Side-chain swaps in a nanobody against a bacterial four helix bundle protein

The target is a bacterial four helix bundle protein, or possibly one domain of it. The nanobody's site brings together the target's N-terminal segment, a central loop with its flanking helices, and the C-terminal helix.

Target sequence: MAKIERFEDLEVWQTSMKLCADIYKITNSELFSKDFGLKDQIRRSAVSVPSNISEGYERDSKRQFMYFLVIAKGSCGELRTQLKIARELNYIEEFVFSEINNQCVSTSKQLKGFINYLSTYKDKK

Starting nanobody sequence: QLQLVESGGGLVQAGGSMRLSCAASRNSKVEFMGWHRQAPGKQRELVAKIGLKWIDYADSVKGRFTISRDNTKNTVYLQMNSLKVEDTAVYYCAALGGSDGREYWGQGTQVTVSS

Backbone model:
């Protein structure tokens, strides 16, 4: 029984929180953890996804929610790029990369569905 | 794997009322649901949608139609009052799948308004 009363109930928020946790785990690996610059950047991008979802939800405005969902989707794109850089540098194994990249893609699709759906609502005075 | 089942359509006199129901599969998180309709020879159009705390209606049905949601049953309703012949159409339930962000559709239910 699905019930949406708070941002924690949103599937996209839950997916993005798991993604964030997985990014923190892989950036603690031996090779990745030594690249302080990429580690810091990718963690910021990962945290930004659920953070913008929740901020948009709490603004209590359809237009503001859409605005922050677009920012969250942008952060998801940054995250995917940083993840691909980490793969190219062999900081993570291909299997790990593929699983987390799929999570990024899934989160991005969920955000796009939300944005598109909200864009069809008429503004109120 | 979101499945939507519409019910409640049929024949009604102009000026009458009718209630449509759409149930989503029990194991689905559904954040947004709505109704669309397609009259013969016309494009499918939005009738009403409900999600989170926002409701939107097509201008042609405002004041006559009411969308509502039973959060405990994963079900959306469309109460149609003061029906007009122009409301004759196949009515489709639609929902946004929370886990995949895809839009899902029911098979549709015919509503026919006779003068």
């Amino acid at each position: 029984m699905a019930k949406i009363e708070r941002f924690e109930d949103l599937e996209v928020w839950q997916t993005s929180m798991k993604l964030c946790a997985d990014i923190y785990k892989i950036t603690n690996s031996e090779l990745f953890s030594k690249d302080f610059g990429l580690k810091d950047q990718i963690r910021r991008s990962a945290v930004s996804v659920p953070s913008n979802i929740s901020e948009g939800y709490e603004r209590d405005s359809k237009r503001q929610f859409m605005y922050f969902l677009v920012i969250a989707k942008g952060s998801c794109g940054e995250l995917r790029t940083q993840l691909k850089i980490a793969r190219e540098l062999n900081y993570i194994e291909e299997f790990v990369f593929s699983e987390i990249n799929n999570q990024c893609v899934s989160t991005s699709k969920q955000l796009k569905g939300f944005i598109n759906y909200l864009s069809t609502y008429k503004d109120k005075k | 794997q979101l499945q939507l089942v519409e019910s409640g359509g049929g024949l009604v006199q102009a000026g009458g009322s009718m209630r449509l129901s759409c149930a989503a599969s029990r194991n689905s998180k559904v954040e947004f649901m709505g109704w669309h309709r397609q009259a013969p020879g016309k494009q499918r159009e939005l009738v009403a949608k409900i999600g989170l705390k926002w409701i939107d209606y097509a201008d042609s049905v405002k004041g006559r139609f009411t969308i509502s949601r039973d959060n405990t049953k994963n079900t959306v309703y469309l109460q149609m009052n003061s029906l007009k012949v122009e409301d004759t159409a196949v009515y489709y339930c639609a929902a946004l799948g929370g886990s995949d962000g895809r839009e899902y559709w029911g098979q549709g239910t015919q509503v026919t308004v006779s003068s």

All the complexes described here are computed models, and every binding outcome is a prediction rather than a measurement. Residues are numbered sequentially along each chain, with no antibody numbering scheme. Each candidate makes one swap in the best design so far and is compared with it.

Does Y57W improve the binder's affinity for the target? The binder's Y57 lies in CDR2 and has no lasting contact with the target.

Result: No, predicted affinity is steady, and the starting design stays. Tryptophan finds no partner either, so this position probably lies too far from the target for a larger ring to matter.

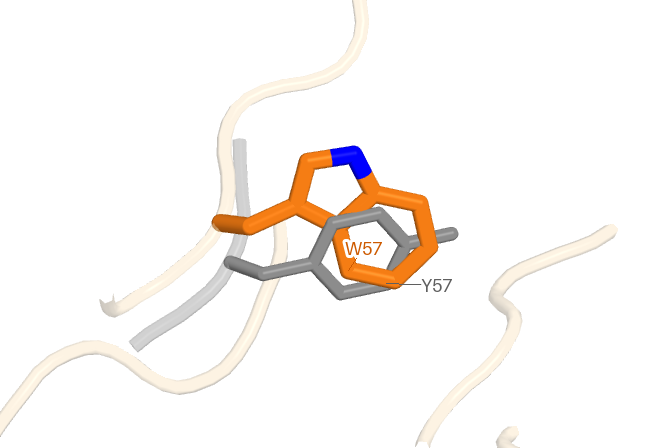
The Y57W swap, with the old side chain gray and the new one orange; target residues, blue in close-ups, are too distant to appear here. The close-ups each come from a single predicted structure, whose polar contacts are dashed; the text goes by what most predictions agree on, which may be fewer bonds.

What does I50Y do to the interaction? I50, in CDR2, hydrogen bonds through its backbone to target Y117.

Result: Nothing notable; the modelled interaction holds, and isoleucine stays. Tyrosine makes no consistent target contact, while binder V30 now rests against target M1. The lost bond and the added packing may roughly cancel.

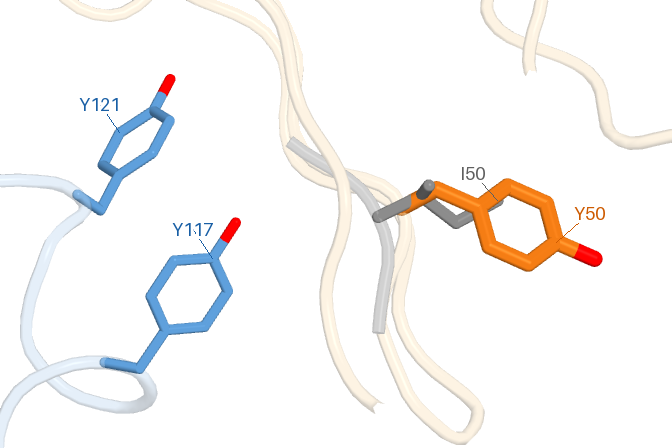
The I50Y swap beside target Y117 and Y121.

Could G101T give the binder a tighter hold? G101, in CDR3, only grazes target K109, Q110 and G113.

Result: No, a looser hold is predicted, and glycine stays. The binder cannot be placed reliably, so there are no new contacts to interpret. A branched side chain may be hard to fit so close to the target helix.

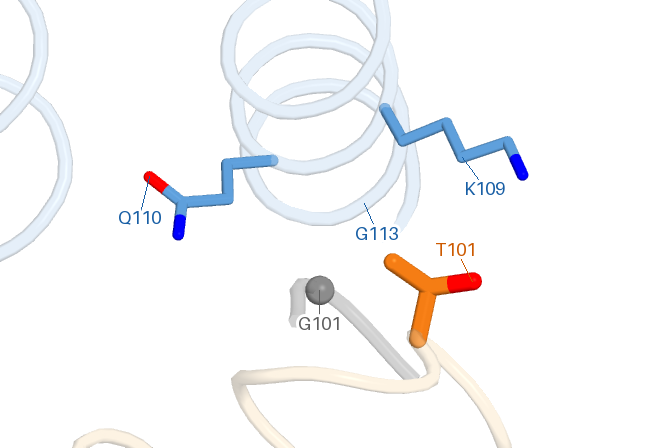
The G101T swap with target K109, Q110 and G113.

Does F32G raise the binder's affinity? The ring of F32, in CDR1, lies against target F114, Y117 and L118.

Result: Yes, predicted affinity improves greatly, and F32G is carried forward. Glycine only brushes target Y117, but binder V30 now packs against target M1, binder E31 meets target E11, and framework N74 hydrogen bonds to the backbone of target M1. The bulky ring may have been propping the surfaces apart, so that removing it lets other residues settle in.

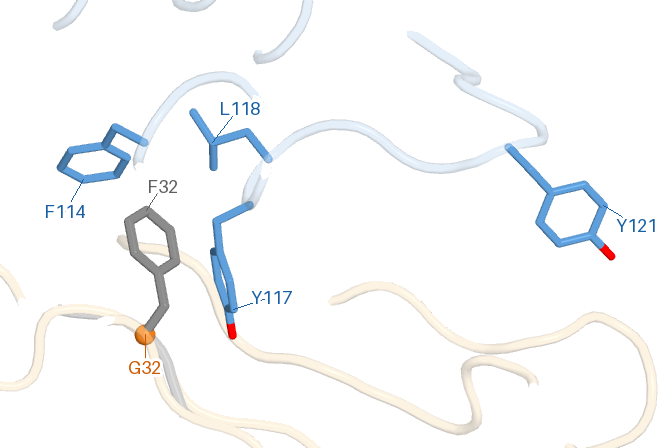
The F32G swap facing target F114, Y117, L118 and Y121.

How does D100Q affect the interaction? D100, in CDR3, makes only glancing contact with target K109.

Result: It loosens the predicted interaction sharply, and aspartate stays. Glutamine has no stable partner. Binder E103 gains packing with target Y117, but binder G98 and S99 lose their backbone hydrogen bonds to target Q110, and binder E31 stops packing against target E11. Aspartate may support the loop's shape, or its charge may suit the nearby lysine.

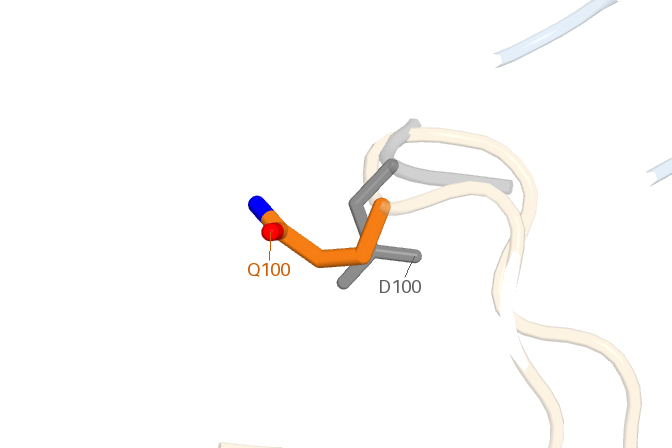
The D100Q swap, with no target residue near enough to be drawn.

Could G101P tighten the binder's hold? The CDR3 glycine still sits lightly against target K109, Q110 and G113.

Result: No, the computed hold is far looser, and the swap is dropped. No trustworthy arrangement of the complex emerges, so contacts cannot explain the loss. Proline adds bulk and restricts the backbone, either of which could upset a turn built around glycine.

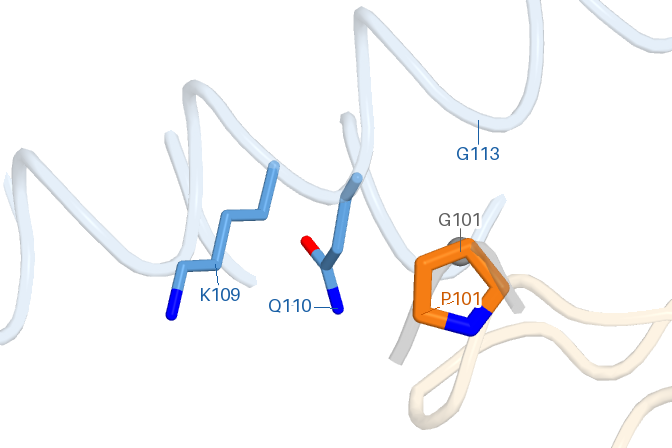
The G101P swap near target K109, Q110 and G113.

Does affinity improve with W54F? W54, in CDR2, spreads across target S61, K62, F65 and L118.

Result: No, predicted affinity drops, and tryptophan stays. Phenylalanine keeps the other partners but misses target F65. Binder K53 picks up target Y57, while binder V30 leaves target M1. The larger ring system seems better able to span this patch.

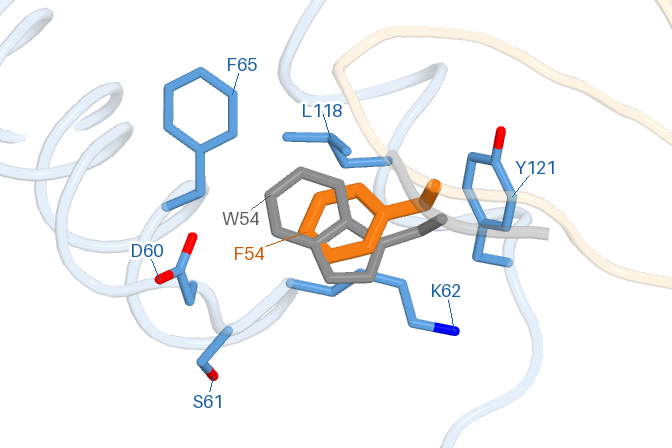
The W54F swap among target D60, S61, K62, F65, L118 and Y121.

What does I50W do to the interaction? The contact made by CDR2 residue I50 is still its backbone hydrogen bond to target Y117.

Result: It tightens the modelled interaction, and I50W joins F32G in the best design so far. Tryptophan keeps the backbone bond and also reaches target M1, whose flexible, nonpolar side chain suits an aromatic face. Tyrosine did neither, which may explain the difference, although it was tried with F32 still present.

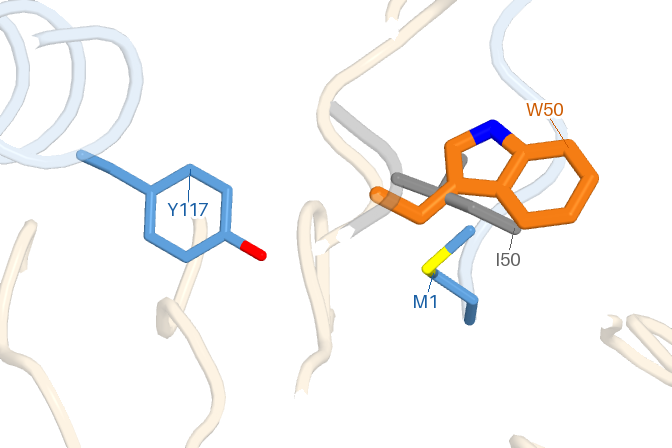
The I50W swap with target M1 and Y117.

Could G98H give a firmer hold on the target? G98, in CDR3, forms a backbone hydrogen bond to target Q110.

Result: No, a much looser hold is expected, and glycine stays. Histidine instead packs against target E11 and hydrogen bonds to it. In CDR1, K29 loses a salt bridge to target E11, E31 loses its bond to that residue's backbone, and V30 loses a backbone bond to target A2. The new side chain appears to intrude where CDR1 normally docks.

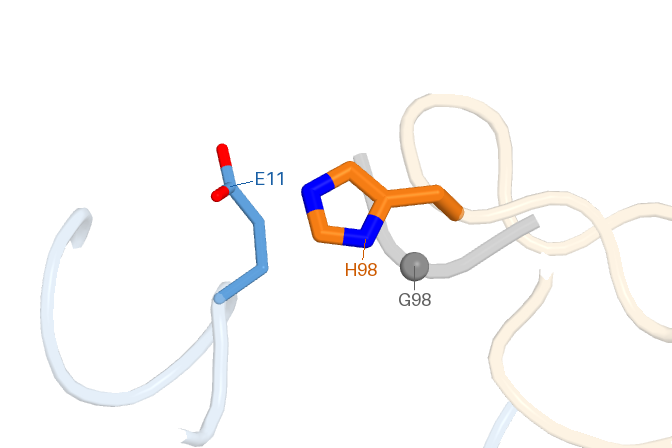
The G98H swap next to target E11.

Does G101S improve affinity? With no side chain, G101 in CDR3 just skims target K109, Q110 and G113.

Result: No, computed affinity drops, and glycine stays. Serine packs against target Q110 and G113 and bonds to the Q110 backbone. Binder L52 and D59 also gain contacts, but binder K29 loses its salt bridge to target E11, and binder E31 and W50 come away from target F114 and M1, respectively. Taken with threonine and proline, this suggests that even a small side chain here disturbs the fit.

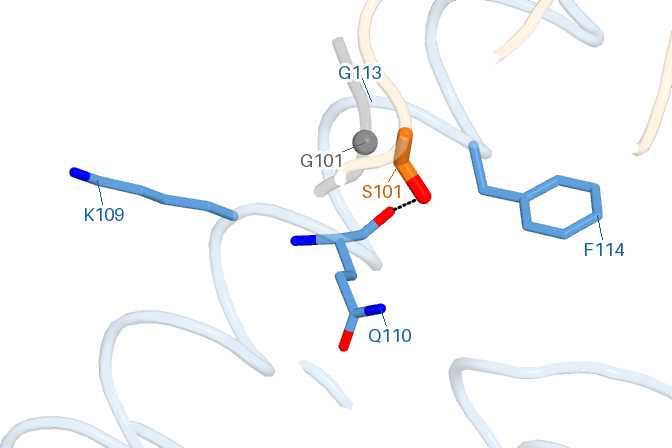
The G101S swap alongside target K109, Q110, G113 and F114.

What effect does L96V have on the interaction? L96, in CDR3, nestles against target G113, F114 and Y117.

Result: It loosens the predicted interaction greatly, and leucine stays. Valine reaches only Y117. Binder E31 loses packing with target I4 and E11, though binder N74 and S99 gain contacts. Leucine's extra length probably fills the hollow that target G113 leaves beside the aromatic rings.

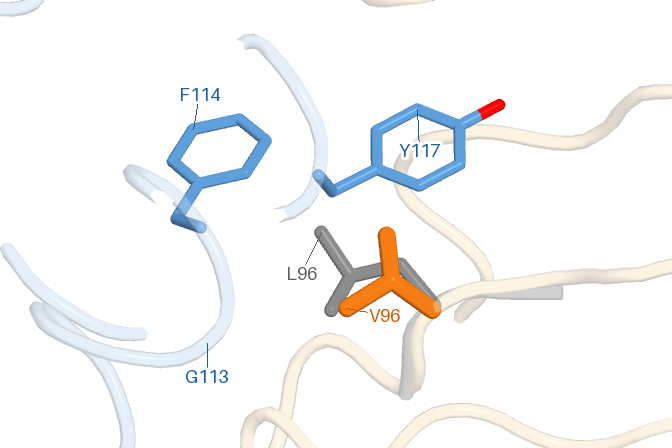
The L96V swap facing target G113, F114 and Y117.

Could K49A strengthen the binder's hold? K49, in CDR2, lies along target Y117 and hydrogen bonds to the backbones of target Y117 and S119.

Result: No, the modelled hold is far looser, and lysine stays. Alanine touches target Y121, as binder L46 and D56 now do, but the hydrogen bonds are gone. Lysine likely suits this spot because its long stem can lie against a ring while its amine reaches backbone oxygens at the end of a helix.

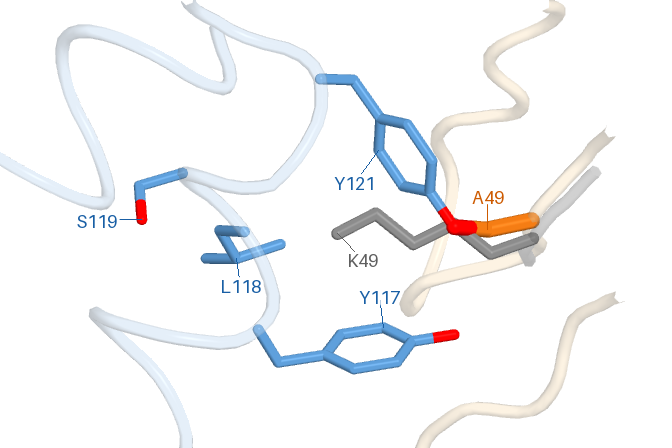
The K49A swap with target Y117, L118, S119 and Y121.

Does D100Y increase affinity? In the best design so far, CDR3 residue D100 is only just in touch with target K109 and Q110.

Result: No, predicted affinity falls steeply, and aspartate stays. Tyrosine merely grazes K109. Binder E103 gains target Y117, but binder E31 loses its packing with target I4, E11 and F114. Both an amide and an aromatic ring fare badly here, which points to a role for aspartate's charge or compact shape that its direct contacts do not reveal.

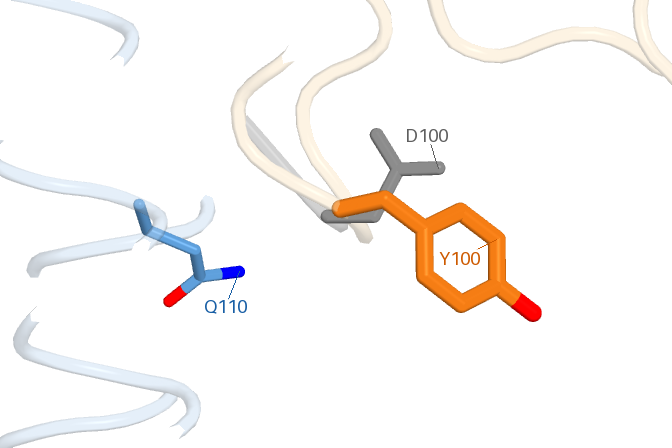
The D100Y swap near target Q110.

What does L52E do to the interaction? L52, in CDR2, sits among target I4, Y57, F65 and F114.

Result: It loosens the computed interaction severely, and leucine stays. Glutamate packs against target Y57 and hydrogen bonds to it, but lies near the like charge of target E5. Binder V30 loses target M1 and A2, and binder E31 loses target I4. New salt bridges from binder R69 and K73 to target E5 apparently cannot repay the cost of bringing a charge to a greasy patch.

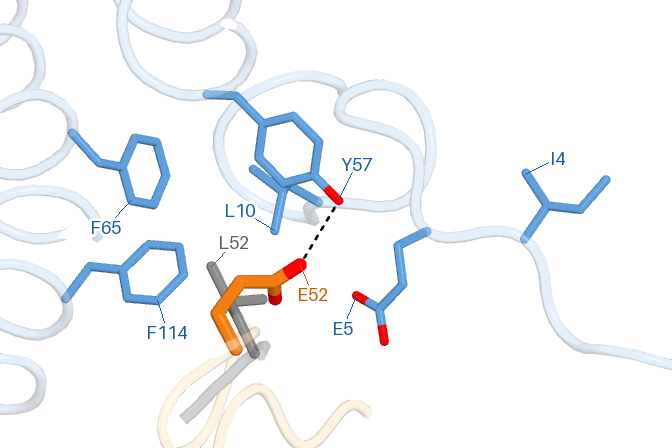
The L52E swap among target I4, E5, L10, Y57, F65 and F114.

Could V30D give the binder a tighter hold? V30, in CDR1, rests on target M1 and shares a backbone-to-backbone hydrogen bond with target A2.

Result: No, a far looser hold is predicted, and valine stays. Aspartate gives up both contacts and scarcely reaches target I4. Binder K29 and E31 each lose a contact with target E11, and binder G98 loses its bond to target Q110. An acid is probably a poor partner for methionine, and nearby target D9 and E11 may repel it.

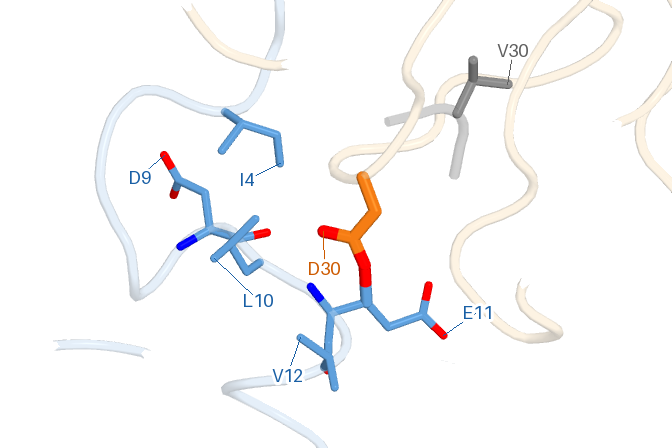
The V30D swap, with the old binder laid onto the new pose, beside target I4, D9, L10, E11 and V12.

Does G51I improve affinity for the target? G51, in CDR2, makes faint contact with target Y117 and L118.

Result: No, expected affinity is steady, and glycine stays. Isoleucine packs against target F114, Y117 and L118, and binder E31 no longer sits close to the like charge of target E11. However, binder W50 loses its backbone bond to target Y117, so the gains and the loss may balance.

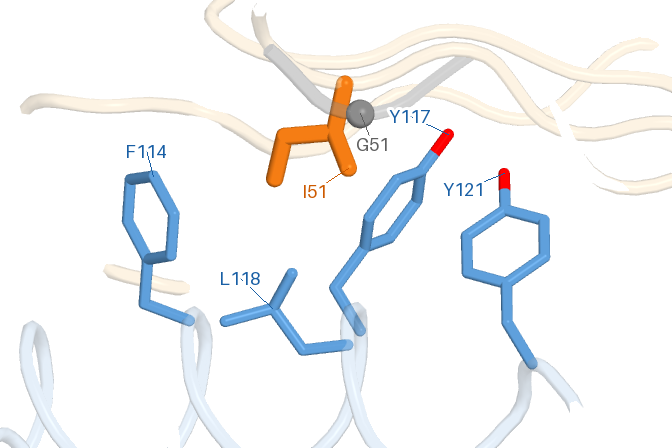
The G51I swap facing target F114, Y117, L118 and Y121.

How does G97D change the interaction? G97, in CDR3, has no persistent contact with the target.

Result: It tightens the predicted interaction, and G97D is carried forward. Aspartate has no regular target partner either, so the contacts do not explain the gain. One possibility is that replacing a flexible glycine steadies the loop.

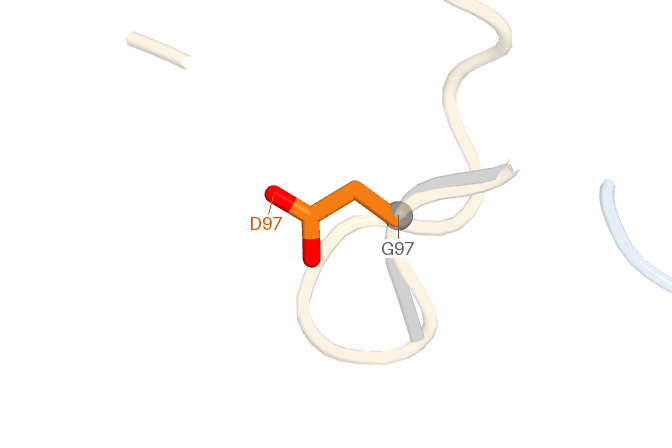
The G97D swap, with no target residue close enough to be shown.

The best design overall combines F32G, I50W and G97D. It is predicted to bind far better than the starting design, and its interface is modelled with confidence.

Final nanobody sequence: QLQLVESGGGLVQAGGSMRLSCAASRNSKVEGMGWHRQAPGKQRELVAKWGLKWIDYADSVKGRFTISRDNTKNTVYLQMNSLKVEDTAVYYCAALDGSDGREYWGQGTQVTVSS

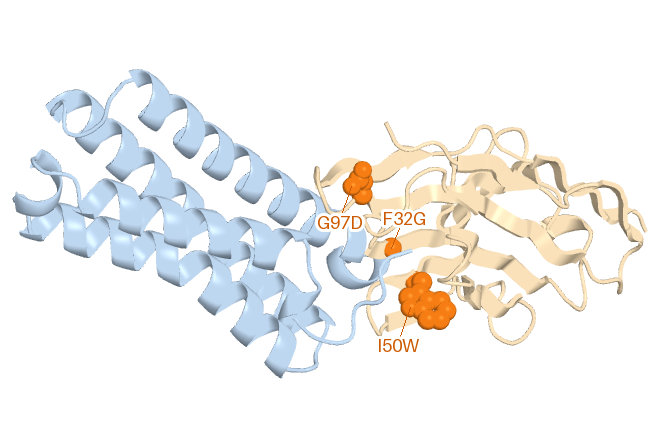
The whole final complex, with the target pale blue, the binder pale orange and the side chains that differ from the start as orange spheres.

Against this target, the predictions favor nonpolar side chains with enough reach at the center of the interface. Binder L52 meets target I4, F65 and F114, binder L96 covers target G113, F114 and Y117, and binder W54 spans target S61, K62 and F65. At the target's N-terminus, they favor the binder's nonpolar V30 over an acid. They also favor tryptophan at binder position 50, although its packing against target M1 does not persist in the final model.

Around that center, the favored designs keep a set of polar links. Binder K49 bonds to the backbone of target Y117 and S119, binder K29 and E31 engage target E11, and the backbones of binder G98 and S99 bond to target Q110. Aspartate is preferred at binder positions 97 and 100 despite little or no direct contact, and glycine at 32, 98 and 101, where room or flexibility seems to matter. Extra bulk at binder positions 51 and 57 brings no predicted benefit.

The predictions argue against acids at binder positions 30 and 52, shorter side chains at 49, 54 and 96, and swaps that add a local contact while unseating CDR1.